# Mutating a minibinder against a Luteimonas DUF6968 protein

The target is a DUF6968 family protein from an unclassified Luteimonas; the sequence here may be one domain of it.

Target sequence: MDEDLPPIPDHDTPTIAERELVLREGEREQAVRVAFGTPRRDVPVADGGHDWRCPLRIVIGGDEIRRQGLGIDSWQALQVAFAIAREELATLAARPGAELRVLGVVLDPAHPELPHRPGPPWIP

The site spans a helical face from Q76 to E88, the R66–I72 segment, a patch around V45, D47 and D51, and the N-terminal tail.

The 65-residue starting binder: QISVEELLKIILKRALKVYKYLYGIDDDDDDDDDDFRPAMPPSEVGFFILQYVITRMIKSYLKKQ

Every complex here is modeled, and every binding outcome is a prediction from those models, not a measurement. Each mutant is built on the parent sequence, the best design so far. Mutations always refer to the binder.

## 1. F48L/K59E

With F48L/K59E in place, the binder is predicted to underperform the parent sequence. In binder helix 2, F48 lies against target Q79, V80 and A83, while the smaller leucine reaches only V80. E59 removes a like-charge pairing with target R41 and touches target I72. That charge relief may be outweighed by reduced packing and lost hydrogen bonds to target Q76 and D47. Neither mutation is kept.

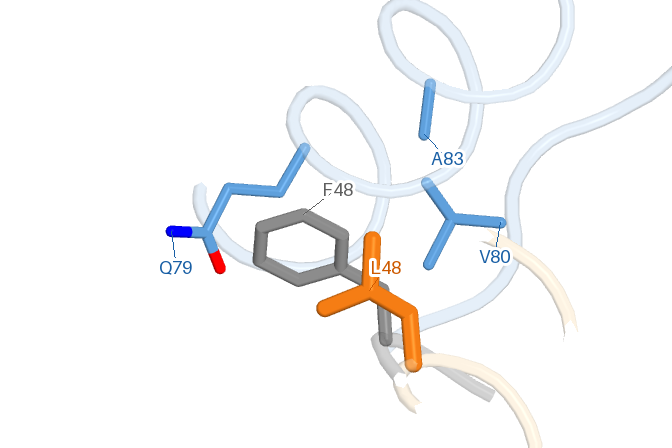
F48L near target Q79, V80 and A83, with the old side chain gray, the new one orange and target residues blue. Each close-up shows one of several predicted models, with close polar atoms joined by dashes; the text goes by what most predictions agree on, which may be fewer bonds.

## 2. K17S/Y23E

Predicted binding after K17S/Y23E is far worse than that of the parent sequence. In binder helix 1, K17 forms a salt bridge with target E3, and Y23 rests against target R67 and I84. The mutant has no reliable placement. Serine cannot make the salt bridge, and glutamate probably suits the greasy I84 surface poorly.

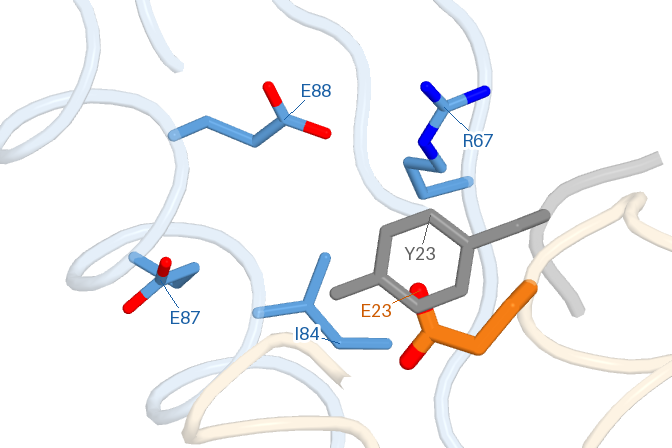
Y23E laid onto the earlier design's pose, near target R67, I84, E87 and E88.

## 3. E44M/S60D

The binder with E44M/S60D is expected to match the parent sequence, which stays. In helix 2, E44 touches target A83 and pairs with target R86; methionine keeps only packing against R86. D60 puts a negative charge near target D47, which serine only grazes. The salt bridge therefore appears dispensable here.

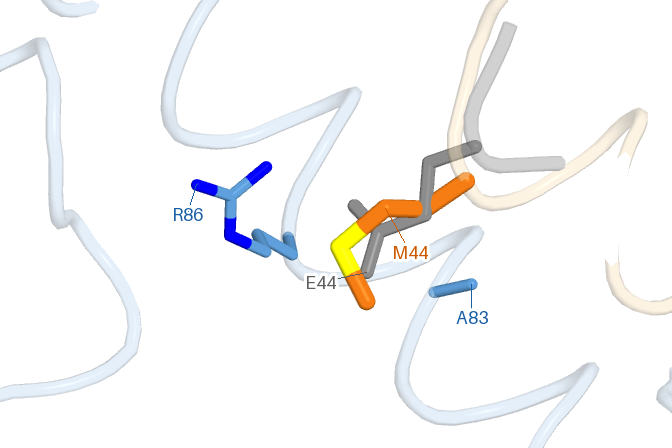
E44M beside target A83 and R86.

## 4. Y21D/Y52I

Owing to Y21D/Y52I, the modeled complex weakens sharply and no longer docks convincingly. Binder Y21, in helix 1, covers target P7 and I8 and hydrogen-bonds to the I8 backbone. Binder Y52, in helix 2, nestles among target L70, G71, I72 and Q76 and hydrogen-bonds to target D51. Both rings go together, so either loss could be responsible.

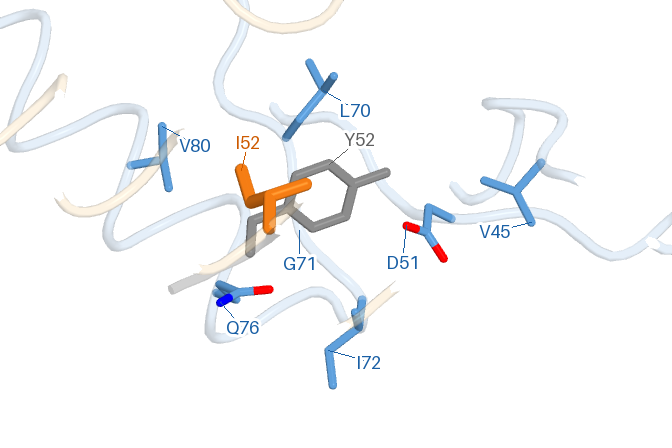
Y52I among target D51, L70, G71, I72 and Q76.

## 5. K13R/Y52L

With K13R/Y52L in place, predicted binding falls far below that of the parent sequence, again without a trustworthy pose. Binder K13, in helix 1, has no stable target contact, so suspicion falls on Y52L. Leucine is hydrophobic but lacks the flat ring and the hydroxyl that can engage target D51.

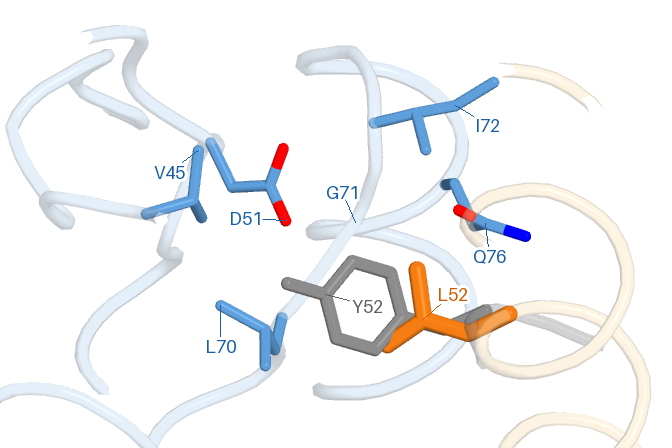
Y52L near target D51, L70, I72 and Q76.

## 6. Q51F/Y52H

Computed binding after Q51F/Y52H is much worse than that of the parent sequence, and the placement is uncertain. Binder Q51 only brushes target Q76 and Q79, and phenylalanine adds bulk beside these polar residues. Histidine keeps a ring at 52 but may be too short to bridge target L70 and D51.

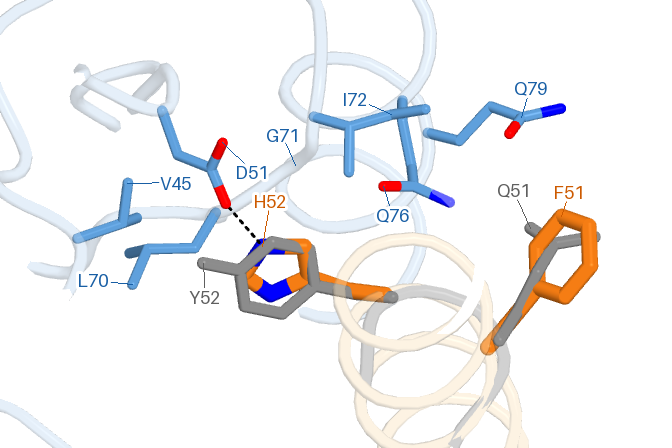
Q51F and Y52H near target D51, L70, Q76 and Q79.

## 7. F48L/T55Q

The binder with F48L/T55Q is predicted to match the parent sequence and is not adopted. L48 again contacts only target V80. In helix 2, Q55 preserves threonine's packing against target I72 and its hydrogen bond to target Q76, while binder R56 and K59 also reach I72. Leucine is thus tolerable at 48, suggesting that F48L alone does not account for mutant 1.

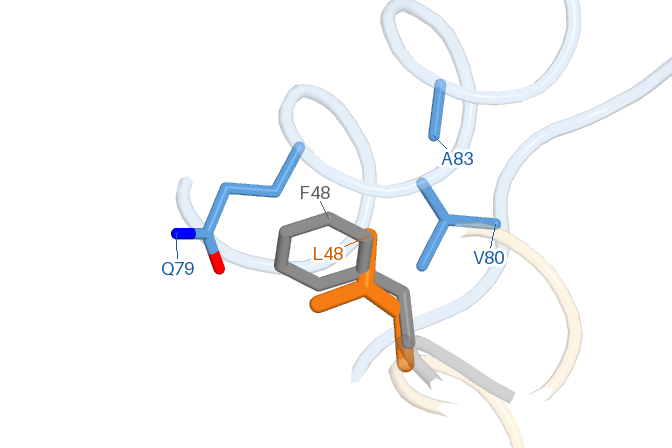
F48L against target Q79, V80 and A83.

## 8. K17Q/Y52H

Owing to K17Q/Y52H, the complex is predicted to weaken. Binder Q17 gives up the salt bridge to target E3. H52 still touches target L70 and G71 but loses D51, I72 and Q76, consistent with a ring too small for the pocket. Binder Q51 gains a hydrogen bond to target Q79, apparently too little to compensate.

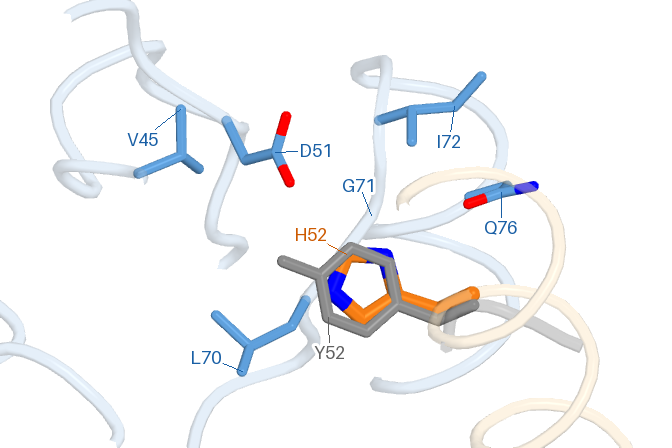
Y52H among target D51, L70, G71, I72 and Q76.

## 9. L22S/F48L

With L22S/F48L in place, the binder is predicted to outperform the parent sequence. In helix 1, L22 leans on target L70; serine instead hydrogen-bonds to the target Q68 backbone, and the two main chains also pair. Binder V18 takes over L70, binder Y23 gains a backbone hydrogen bond to target R67, and binder S43 bonds to target E87. L48 touches target Q79 and V80. Hydrogen bonds to target I8 and Q76 are lost.

A small polar residue plausibly lets the binder settle against the strand edge. F48L brings no gain in its earlier pairings, which points to L22S, though it is not tested alone. Both mutations enter the parent sequence.

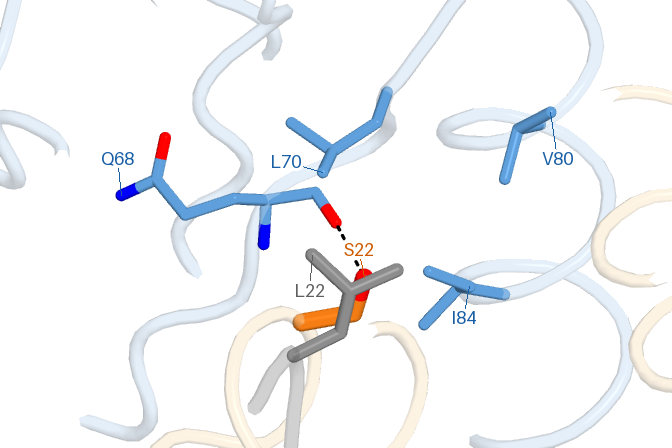
L22S near target Q68, L70, V80 and I84.

## 10. Y23F/R56Y

Predicted binding after Y23F/R56Y is worse than that of the parent sequence. Binder F23 retains tyrosine's contacts with target R67 and I84. In helix 2, R56 forms salt bridges with target D47 and D51 and touches target V45 and I72; Y56 keeps only V45. Losing that charge is the likelier cause, even though binder K59 now pairs with D51.

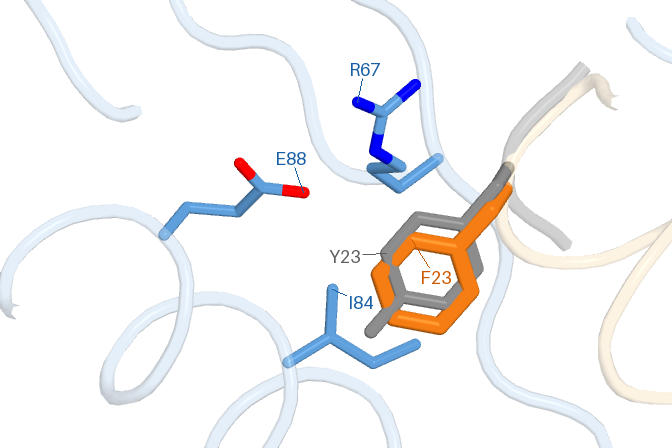
Y23F beside target R67, I84 and E88.

## 11. Y52W/K63R

The binder with Y52W/K63R is expected to underperform the parent sequence by a wide margin. W52 keeps most of tyrosine's contacts, including the hydrogen bond to target D51, but loses target Q76. Near the end of helix 2, R63 still touches target D47 but without lysine's salt bridge or hydrogen bond. Binder V18 and R56 also lose packing. The larger indole may disturb the fit, though these changes only partly explain so large a drop.

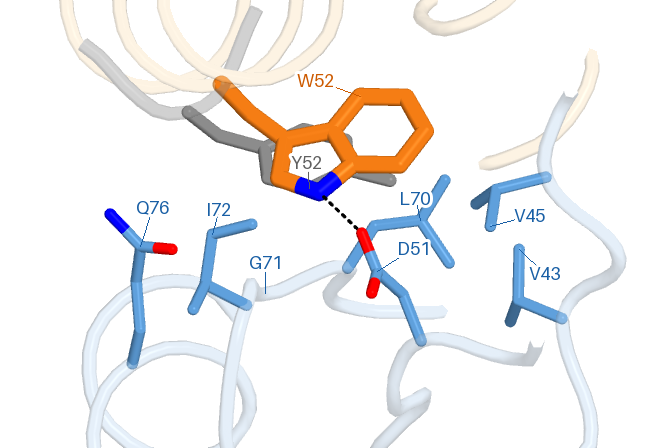
Y52W among target D51, L70, I72 and Q76.

## 12. Y23I/R56V

Owing to Y23I/R56V, the modeled complex weakens greatly. Binder I23 holds target R67 but loses target I84. Binder V56 only skims target D51 and I72, with no charge for the acidic patch. Both of the parent's charge pairing and hydrophobic cover diminish, and each probably contributes.

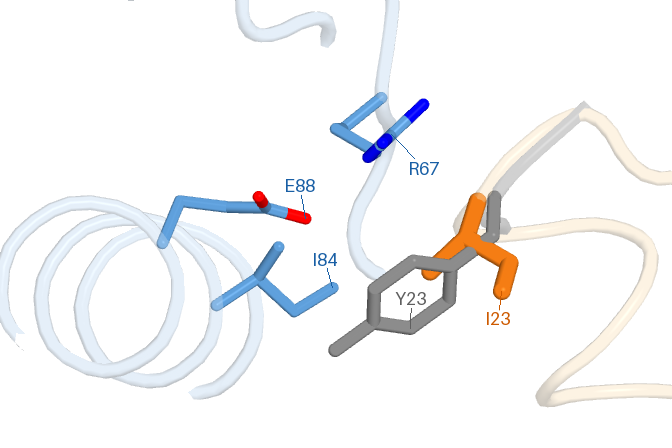
Y23I near target R67, I84 and E88.

## 13. Y23L/A39R

With Y23L/A39R in place, the binder is predicted to match the parent sequence, which is retained. Binder L23 keeps the backbone hydrogen bond to target R67 and the packing against R67 and I84. Loop position 39 makes no lasting contact as either residue. Position 23 appears to need hydrophobic reach more than an aromatic ring.

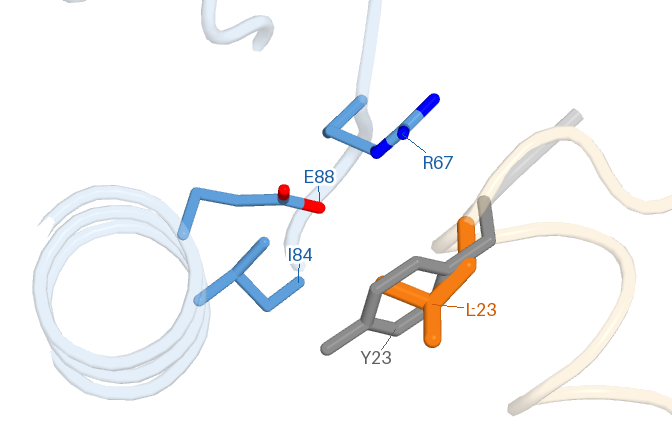
Y23L alongside target R67, I84 and E88.

## 14. R14H/Y21K

Computed binding after R14H/Y21K is on par with that of the parent sequence, so neither mutation is kept. In helix 1, H14 loses arginine's faint contact with target M1. Binder Y21 now lies against target I8, Q68 and L70; lysine instead touches target L5 and hydrogen-bonds to target M1, E3 and Q68. One set of contacts seems to substitute for the other.

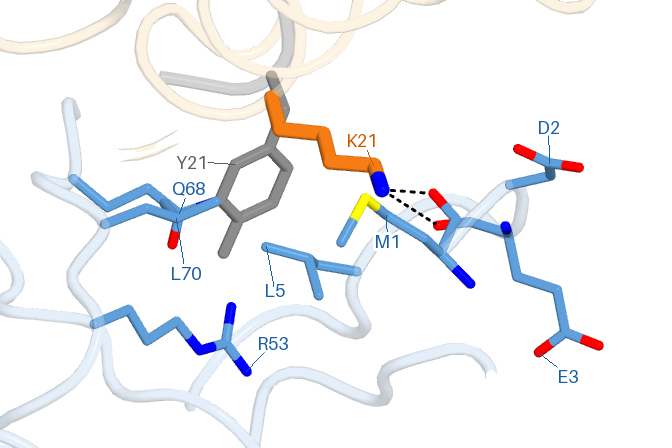
Y21K near target M1, E3, L5 and Q68.

## 15. Y21N/T55Q

The binder with Y21N/T55Q is predicted to outbind the parent sequence. N21 gives up target L70 and a hydrogen bond to the target P9 backbone, but keeps target I8 and hydrogen-bonds to target Q68. Q55 stays against target I72 and restores the hydrogen bond to target Q76 lost in mutant 9. Neutral amides can both donate and accept hydrogen bonds, which plausibly suits these glutamine partners. The credit cannot be divided, and both mutations carry forward.

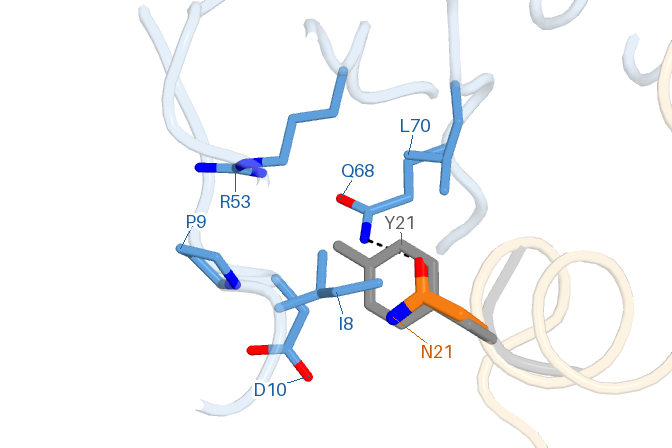
Y21N near target I8, P9, Q68 and L70.

## 16. V18N/E44D

Owing to V18N/E44D, the complex is expected to weaken. In helix 1, the polar N18 largely abandons valine's contact with target L70. Binder D44 keeps the salt bridge to target R86 but misses target A83, and binder K17 gains a salt bridge to target D4. Since M44 also loses A83 without an evident penalty, uncovering L70 is the more plausible cause.

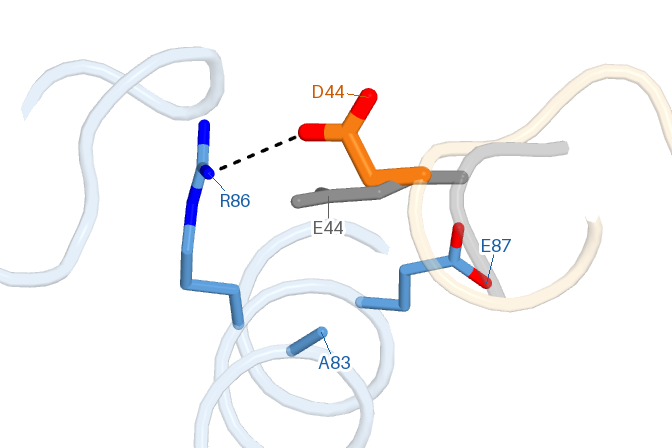
E44D near target A83, R86 and E87.

## 17. S22D/Y52Q

With S22D/Y52Q in place, the binder is predicted to fall far short of the parent sequence and finds no dependable pose. Aspartate cannot donate a side-chain hydrogen bond to the target Q68 backbone as serine can. Glutamine lacks the ring that fills the pocket beside target L70 and I72. Either change could explain the loss.

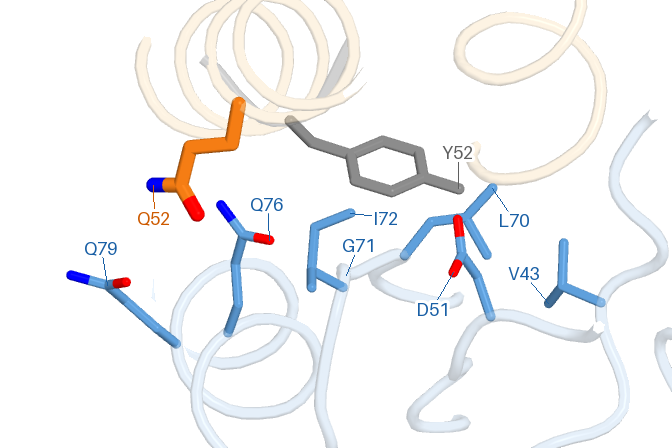
Y52Q laid onto the earlier design's pose, near target D51, L70, I72 and Q76.

## What the target favors

Mutant 15 is the best design overall. It carries Y21N/L22S/F48L/T55Q, has a confidently modeled interface and is predicted to bind better than the start.

Final sequence: QISVEELLKIILKRALKVYKNSYGIDDDDDDDDDDFRPAMPPSEVGFLILQYVIQRMIKSYLKKQ

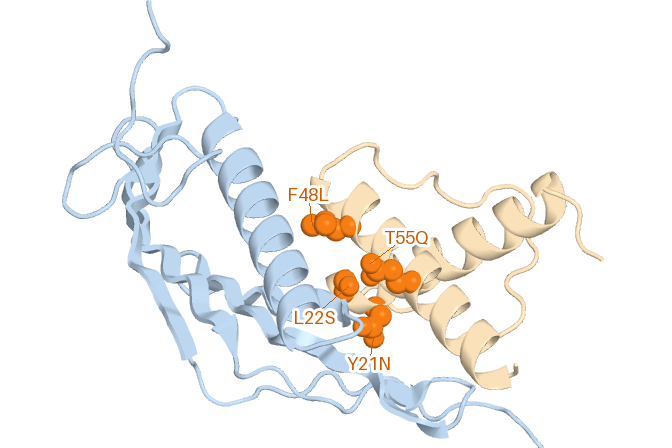
The final complex, with the target pale blue, the binder pale orange and side chains that differ from the start as orange spheres.

In binder helix 2, the predictions favor tyrosine at 52, packed among target L70–I72 and hydrogen-bonded to target D51, and arginine at 56 for target D47 and D51. Leucine at 48 suffices for target V80, and glutamine at 55 suits target Q76. Binder V45 covers target A83 and I84 but is never varied.

In binder helix 1, they favor a hydrophobic residue at 18 over target L70, asparagine at 21 and serine at 22 for target Q68, and tyrosine or leucine at 23 reaching target I84.

The models argue against replacing binder Y52, removing the charge at 56, making 18 polar, or placing acids at 21–23. Because every mutant carries a pair of changes, these single-position preferences remain inferences.